# Reshaping a nanobody's interface with a DUF1877 family protein

The target is a DUF1877 family protein from Thiotrichales: MSLGGDFYALSDQQLEDLLDGALGLAFLYNELDERPRECYSGAEQAWYELTQILGSAMSDYSEQTDAIPEMSQYTWANDVPRLAAELAQMDEADIESRYNSDEMETDLATLKGYIQAVVSFYQRAAQKGDAVLFRVT

The starting nanobody, numbered sequentially rather than by an antibody scheme: QVQLQESGGGLVQPGGSLRLSCIASGRTSRIFVMGWFRQVPGKERTFVSGILWYNGNAYYVNSVKGRFTISRDRAKNTVYLQMNSLKPEDTAVYYCAARDYRTGATYWGQGTQVTVSS

Computed backbone of the complex, before any changes:
Amino acid sequence: MSLGGDFYALSDQQLEDLLDGALGLAFLYNELDERPRECYSGAEQAWYELTQILGSAMSDYSEQTDAIPEMSQYTWANDVPRLAAELAQMDEADIESRYNSDEMETDLATLKGYIQAVVSFYQRAAQKGDAVLFRVT
Amino acid sequence: QVQLQESGGGLVQPGGSLRLSCIASGRTSRIFVMGWFRQVPGKERTFVSGILWYNGNAYYVNSVKGRFTISRDRAKNTVYLQMNSLKPEDTAVYYCAARDYRTGATYWGQGTQVTVSS
């Protein structure tokens, strides 16, 4: 049994439909013909450590919701470019300063790889005009 | 493994206050959320309040909003529940819970009795 965090790139309309219940979790599970443009779930069990290093950028540009279980937060397409730019400005010194070897079990080199994947994910979402949803699974 | 120990329960009159504490020990770096559930005999445990460990964001069931306040002290691995304006309906065994971010497992304390009666 494991817990994870997933990032989804999707249209504002799809996000709106998830928030109001017109689309269900089957959409996120790729069980429908209609699907998110992209999903990243590569951080696996390190999702929490990843979110701590991403830091205030996530909360500053994201809204939280109970409408999409669990602990979901999202960024509308119009705001994704600013979030992507802020994440891209995080350099190795920033990452190292946020890494807590006393509390984090995933090694720094591995976390850096996950961070690069997420930063790239947000950059692609910005380029495509997508919103982004993050949810704990 | 995470061990949880509650304290602070007791008997109080309606309108009174109690402060519950829960100290976590063991593999506490795994904890991403701590909180409180309560149970009345013959019923299932129900959510009362939770707090995200890293940023302090708090959540409450509607029936306790405005009366209960959850907080945490990361240095002491302790979560607190300040319970004000207590009602007879708040009478229950209160359980501390913590959730592991890697496995999703929930760890439980032994419970502390809260009794609100005139």

All structures and binding outcomes here are computed predictions, not measurements.

## CDR2 and CDR3 around target Tyr48 and Gln64

The first candidate changes the binder's tryptophan 53 to leucine and tyrosine 101 to glutamate, and the predicted interaction suffers. Trp53 only grazes target Tyr48, whereas Tyr101 lies against target Trp47, Tyr48 and Glu49, with a backbone hydrogen bond to Trp47 and a further hydrogen bond to Glu49. The variant cannot be placed reliably. A negative charge beside Glu49 may be unwelcome, but either replacement could be responsible, and both are dropped.

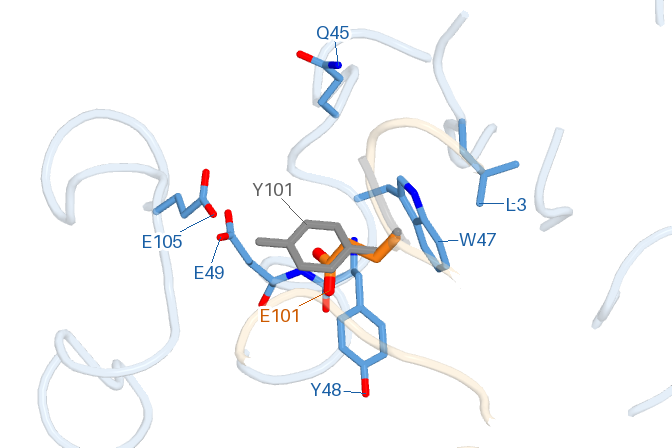
Tyrosine 101 (gray) to glutamate (orange), overlaid on the earlier pose, with target residues including Trp47, Tyr48 and Glu49 in blue. The close-ups each come from a single predicted structure, whose polar contacts are dashed; only those that persist from model to model count as bonds in the text.

Changing asparagine 57 to tyrosine, in CDR2, seems to help predicted binding. The asparagine hardly reaches target Gln64, while the larger ring rests against it, probably covering more surface. Binder Tyr54 also gains a hydrogen bond to target Gln73. This becomes the best design so far.

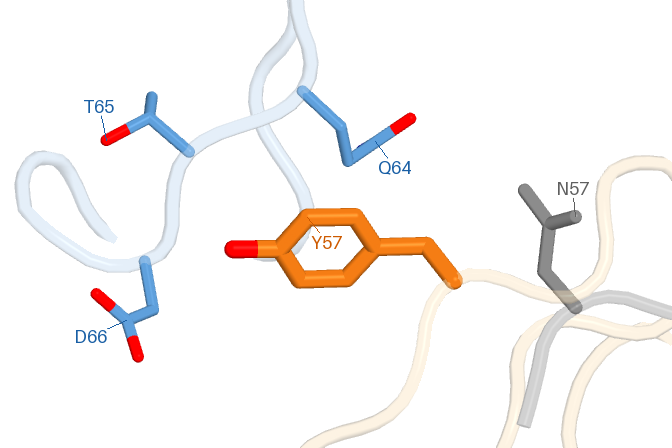
Asparagine 57 to tyrosine, beside target Gln64, Thr65 and Asp66.

The candidate changing tyrosine 101 to threonine is expected to lose much of its affinity. No dependable complex emerges, plausibly because threonine is too short to cover target Trp47 and Tyr48 and still reach Glu49.

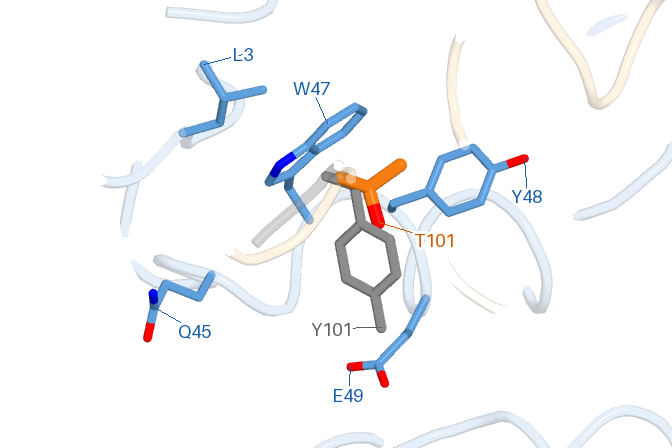
Tyrosine 101 to threonine, overlaid on the earlier pose near target Trp47, Tyr48 and Glu49.

Next come tyrosine 54 to leucine and threonine 103 to aspartate: predicted binding improves. Leu54 gives up the hydrogen bond to target Gln73 but nestles against the target helix at Gln52 as well as Tyr48. Binder position 103, in CDR3, only brushes target Met1, Ser2 and Leu3 with either side chain. This candidate cannot separate the two effects, and both replacements are carried forward.

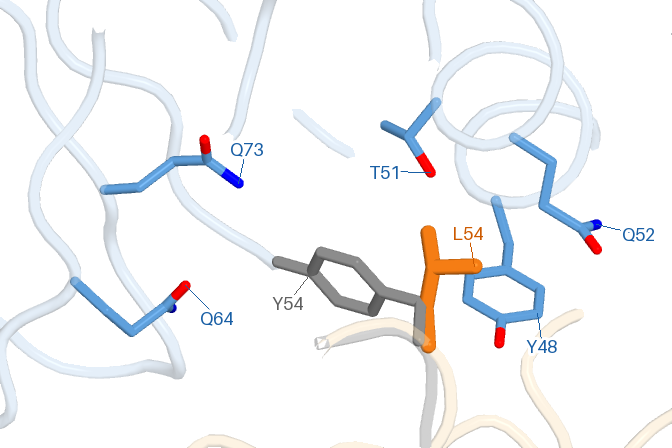
Tyrosine 54 to leucine, with target Tyr48, Gln52 and Gln73.

## The surface around target Trp47 and Met71

With tyrosine 101 changed to methionine, the modelled interaction suffers badly, and the binder's placement becomes uncertain. Methionine is long and hydrophobic, but it has no flat ring for target Trp47 and Tyr48 and no hydroxyl for Glu49. Hydrophobic bulk alone appears insufficient.

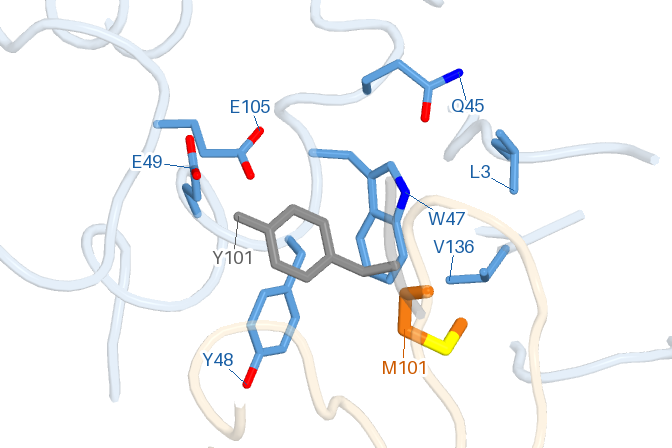
Tyrosine 101 to methionine, near target Trp47, Tyr48 and Glu49.

Pairing phenylalanine 32 to tyrosine with tyrosine 101 to threonine seems to hurt predicted binding severely, leaving no trustworthy pose. Phe32, in CDR1, sits among target Leu3, Trp47, Tyr48 and Met71, where a hydroxyl might be costly to bury. However, Thr101 is already very damaging without it, so the effect of Tyr32 remains unknown.

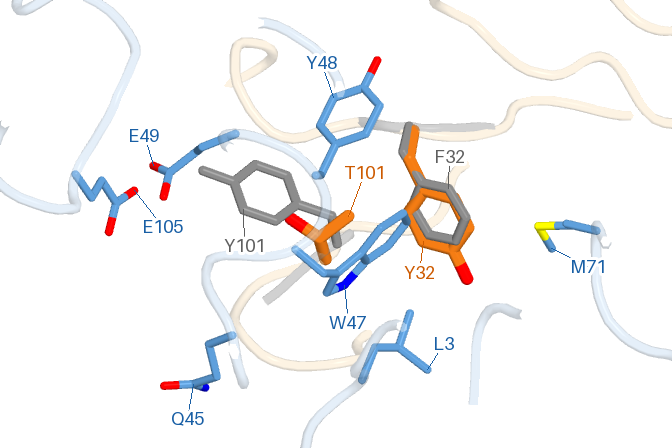
Phenylalanine 32 to tyrosine and tyrosine 101 to threonine, overlaid on the earlier pose near target Trp47, Tyr48, Glu49 and Met71.

Changing phenylalanine 32 to alanine is predicted to cost a great deal of affinity, and no convincing binding arrangement remains. A methyl group presumably leaves a gap where the ring joins target Leu3, Trp47, Tyr48 and Met71 in a hydrophobic cluster.

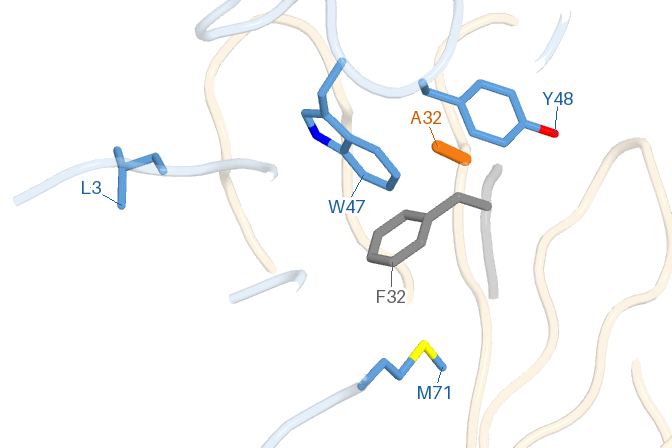
Phenylalanine 32 to alanine, among target Leu3, Trp47, Tyr48 and Met71.

For tyrosine 101 to serine, computed binding worsens sharply, again without a reliable pose. Serine keeps a hydroxyl but holds it close to the backbone, so it probably replaces neither the reach to target Glu49 nor the ring's contact with Trp47 and Tyr48.

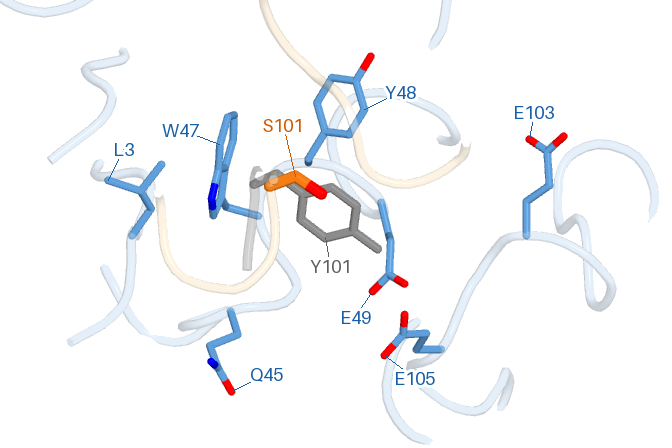
Tyrosine 101 to serine, overlaid on the earlier pose beside target Trp47, Tyr48 and Glu49.

When CDR2 changes leucine 52 to serine and tyrosine 59 to tryptophan, the predicted interaction is essentially unaffected. Ser52 loses leucine's contact with target Gln64 and only skims Met71. Trp59 meets target Asp66 and Met71 as tyrosine does, and binder Phe32 picks up target Val136. Losses and gains may cancel, or both may be small. Neither replacement is kept.

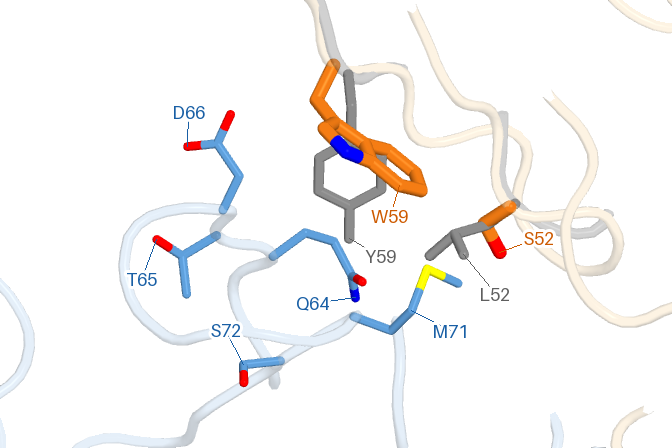
Leucine 52 to serine and tyrosine 59 to tryptophan, with target Gln64, Asp66 and Met71.

Changing tyrosine 101 to histidine appears to weaken modelled binding. The smaller ring still lies against target Trp47 and Tyr48, and the backbone hydrogen bond survives, but the packing and hydrogen bond with Glu49 disappear. Binder Leu54 also loses contact with target Tyr48. An aromatic ring thus seems to do part of the job, with tyrosine's reach adding more. Tyr101 stays.

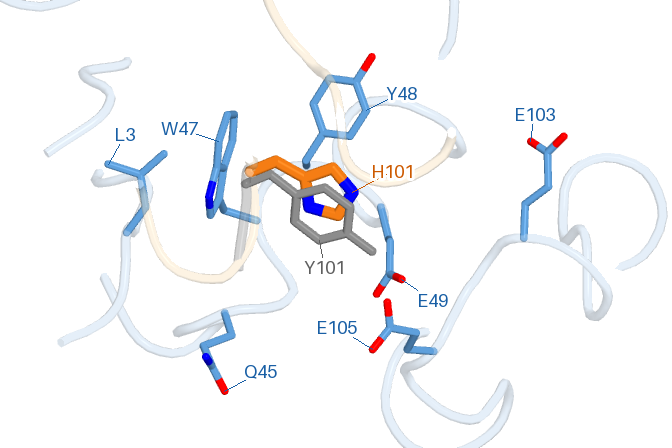
Tyrosine 101 to histidine, beside target Trp47, Tyr48 and Glu49.

## The target's N-terminus and neighboring surfaces

The candidate changing tyrosine 57 to serine and aspartate 103 to threonine is expected to lose considerable affinity. Ser57 scarcely reaches target Gln64, which also loses its contact with binder Leu52 and its hydrogen bond with binder Asn55. Position 103 stays at the fringe of the target's N-terminus, while binder Arg99 parts from target Leu3. The loosening around Gln64 is a plausible cause, though Thr103 may contribute.

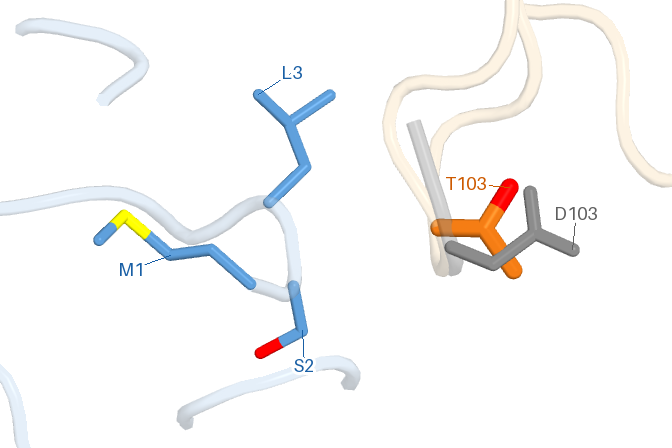
Aspartate 103 to threonine, near target Met1, Ser2 and Leu3.

The next replacement is arginine 102 to asparagine, in CDR3: predicted binding worsens greatly. Arg102 forms salt bridges with target Glu49 and Glu105, a hydrogen bond to Thr106, and backbone hydrogen bonds with Leu3 and Gln45. The variant has no dependable pose, probably because a short, neutral side chain cannot span this acidic site.

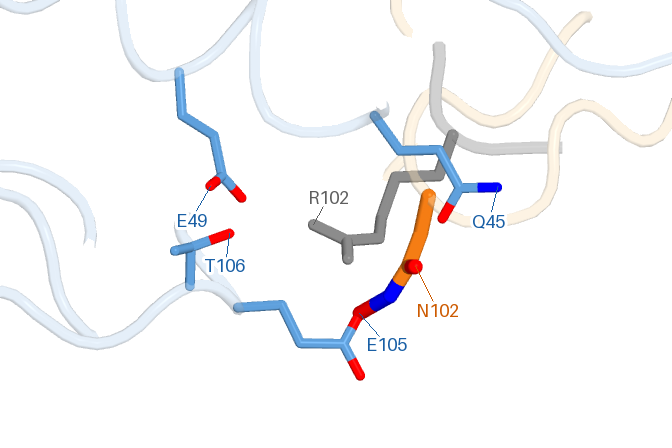
Arginine 102 to asparagine, with target Gln45, Glu49, Glu105 and Thr106.

On returning leucine 54 to tyrosine, the computed interaction suffers. Both side chains rest against target Tyr48 and Gln52, so the contacts do not explain the difference. Because Asp103 is unchanged, however, this candidate shows that leucine has a predicted advantage of its own, and it stays.

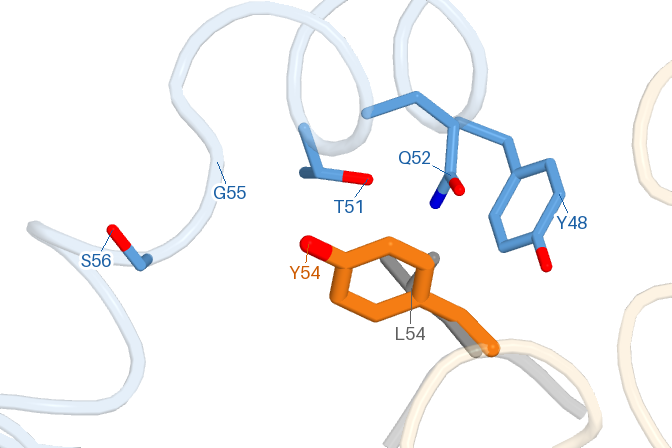
Leucine 54 to tyrosine, beside target Tyr48, Thr51 and Gln52.

## CDR1 and CDR2 against the target's loops

Changing serine 29 to tyrosine, in CDR1, seems to strengthen predicted binding. Serine contacts only target Glu103. Tyrosine lies along both Glu103 and Glu105 and hydrogen-bonds to the latter, suggesting that this acidic loop suits a broad side chain tipped with a donor. The candidate becomes the best design so far.

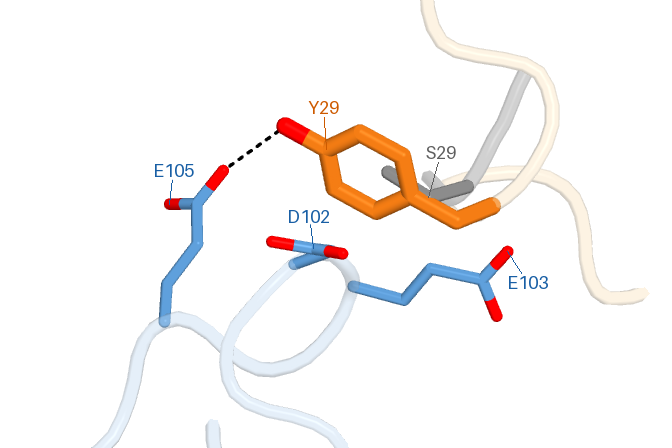
Serine 29 to tyrosine, with target Asp102, Glu103 and Glu105.

A candidate changing tyrosine 29 to phenylalanine and leucine 52 to isoleucine is predicted to lose much of its affinity. Phe29 lies against target Gln52, Glu103 and Met104, giving up both the packing and the hydrogen bond with Glu105. Ile52 retains leucine's target partners, Gln64 and Met71. The missing hydroxyl is the more visible explanation, but isoleucine's different branching could also matter.

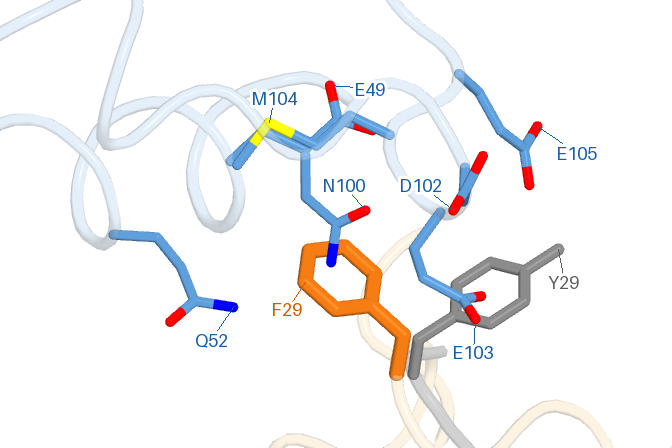
Tyrosine 29 to phenylalanine, near target Gln52, Glu103, Met104 and Glu105.

With valine 33 to isoleucine and tyrosine 57 to threonine, modelled binding worsens markedly. Ile33 still contacts target Met71 and Thr57 still meets target Gln64, but binder Leu52 loses its own contact with Gln64. The same loss accompanies Ser57, hinting that the tyrosine ring supports its neighbors, although neither candidate isolates that effect. Both replacements are discarded.

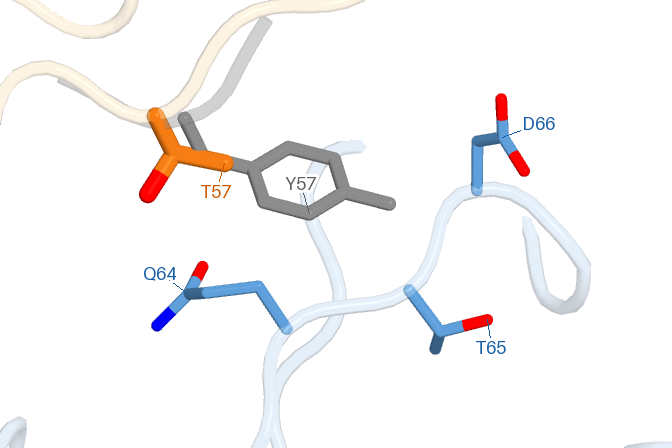
Tyrosine 57 to threonine, beside target Gln64, Thr65 and Asp66.

## The interface as a whole

The best design overall carries serine 29 to tyrosine, tyrosine 54 to leucine, asparagine 57 to tyrosine and threonine 103 to aspartate. It is predicted to bind far better than the starting nanobody, and its interface is modelled with moderate confidence.

Its sequence is: QVQLQESGGGLVQPGGSLRLSCIASGRTYRIFVMGWFRQVPGKERTFVSGILWLNGYAYYVNSVKGRFTISRDRAKNTVYLQMNSLKPEDTAVYYCAARDYRDGATYWGQGTQVTVSS

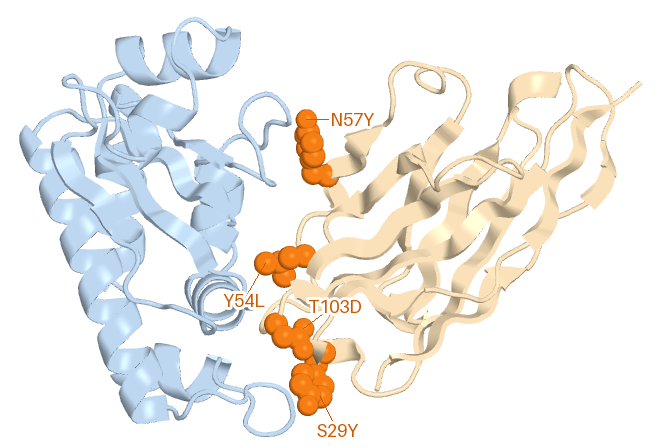
The final complex, with the target pale blue, the binder pale orange and the side chains that differ from the start as orange spheres.

The predictions favor a binder anchored by Phe32, Tyr101 and Arg102. Position 32 calls for a large hydrophobic side chain among target Leu3, Trp47, Tyr48 and Met71. Position 101 does best with an aromatic ring that can also hydrogen-bond to target Glu49, and position 102 with a long, positive side chain bridging target Glu49 and Glu105.

Around these anchors, the predictions favor Tyr29 against target Glu103 and Glu105, Tyr57 against target Gln64, and leucine over tyrosine at binder position 54. Asp103 is retained, but its separate value is untested. The replacements to avoid, as far as these models show, are those that shrink an anchor, remove the ring beside target Gln64, or take hydrogen-bond donors and positive charge away from the target's glutamates.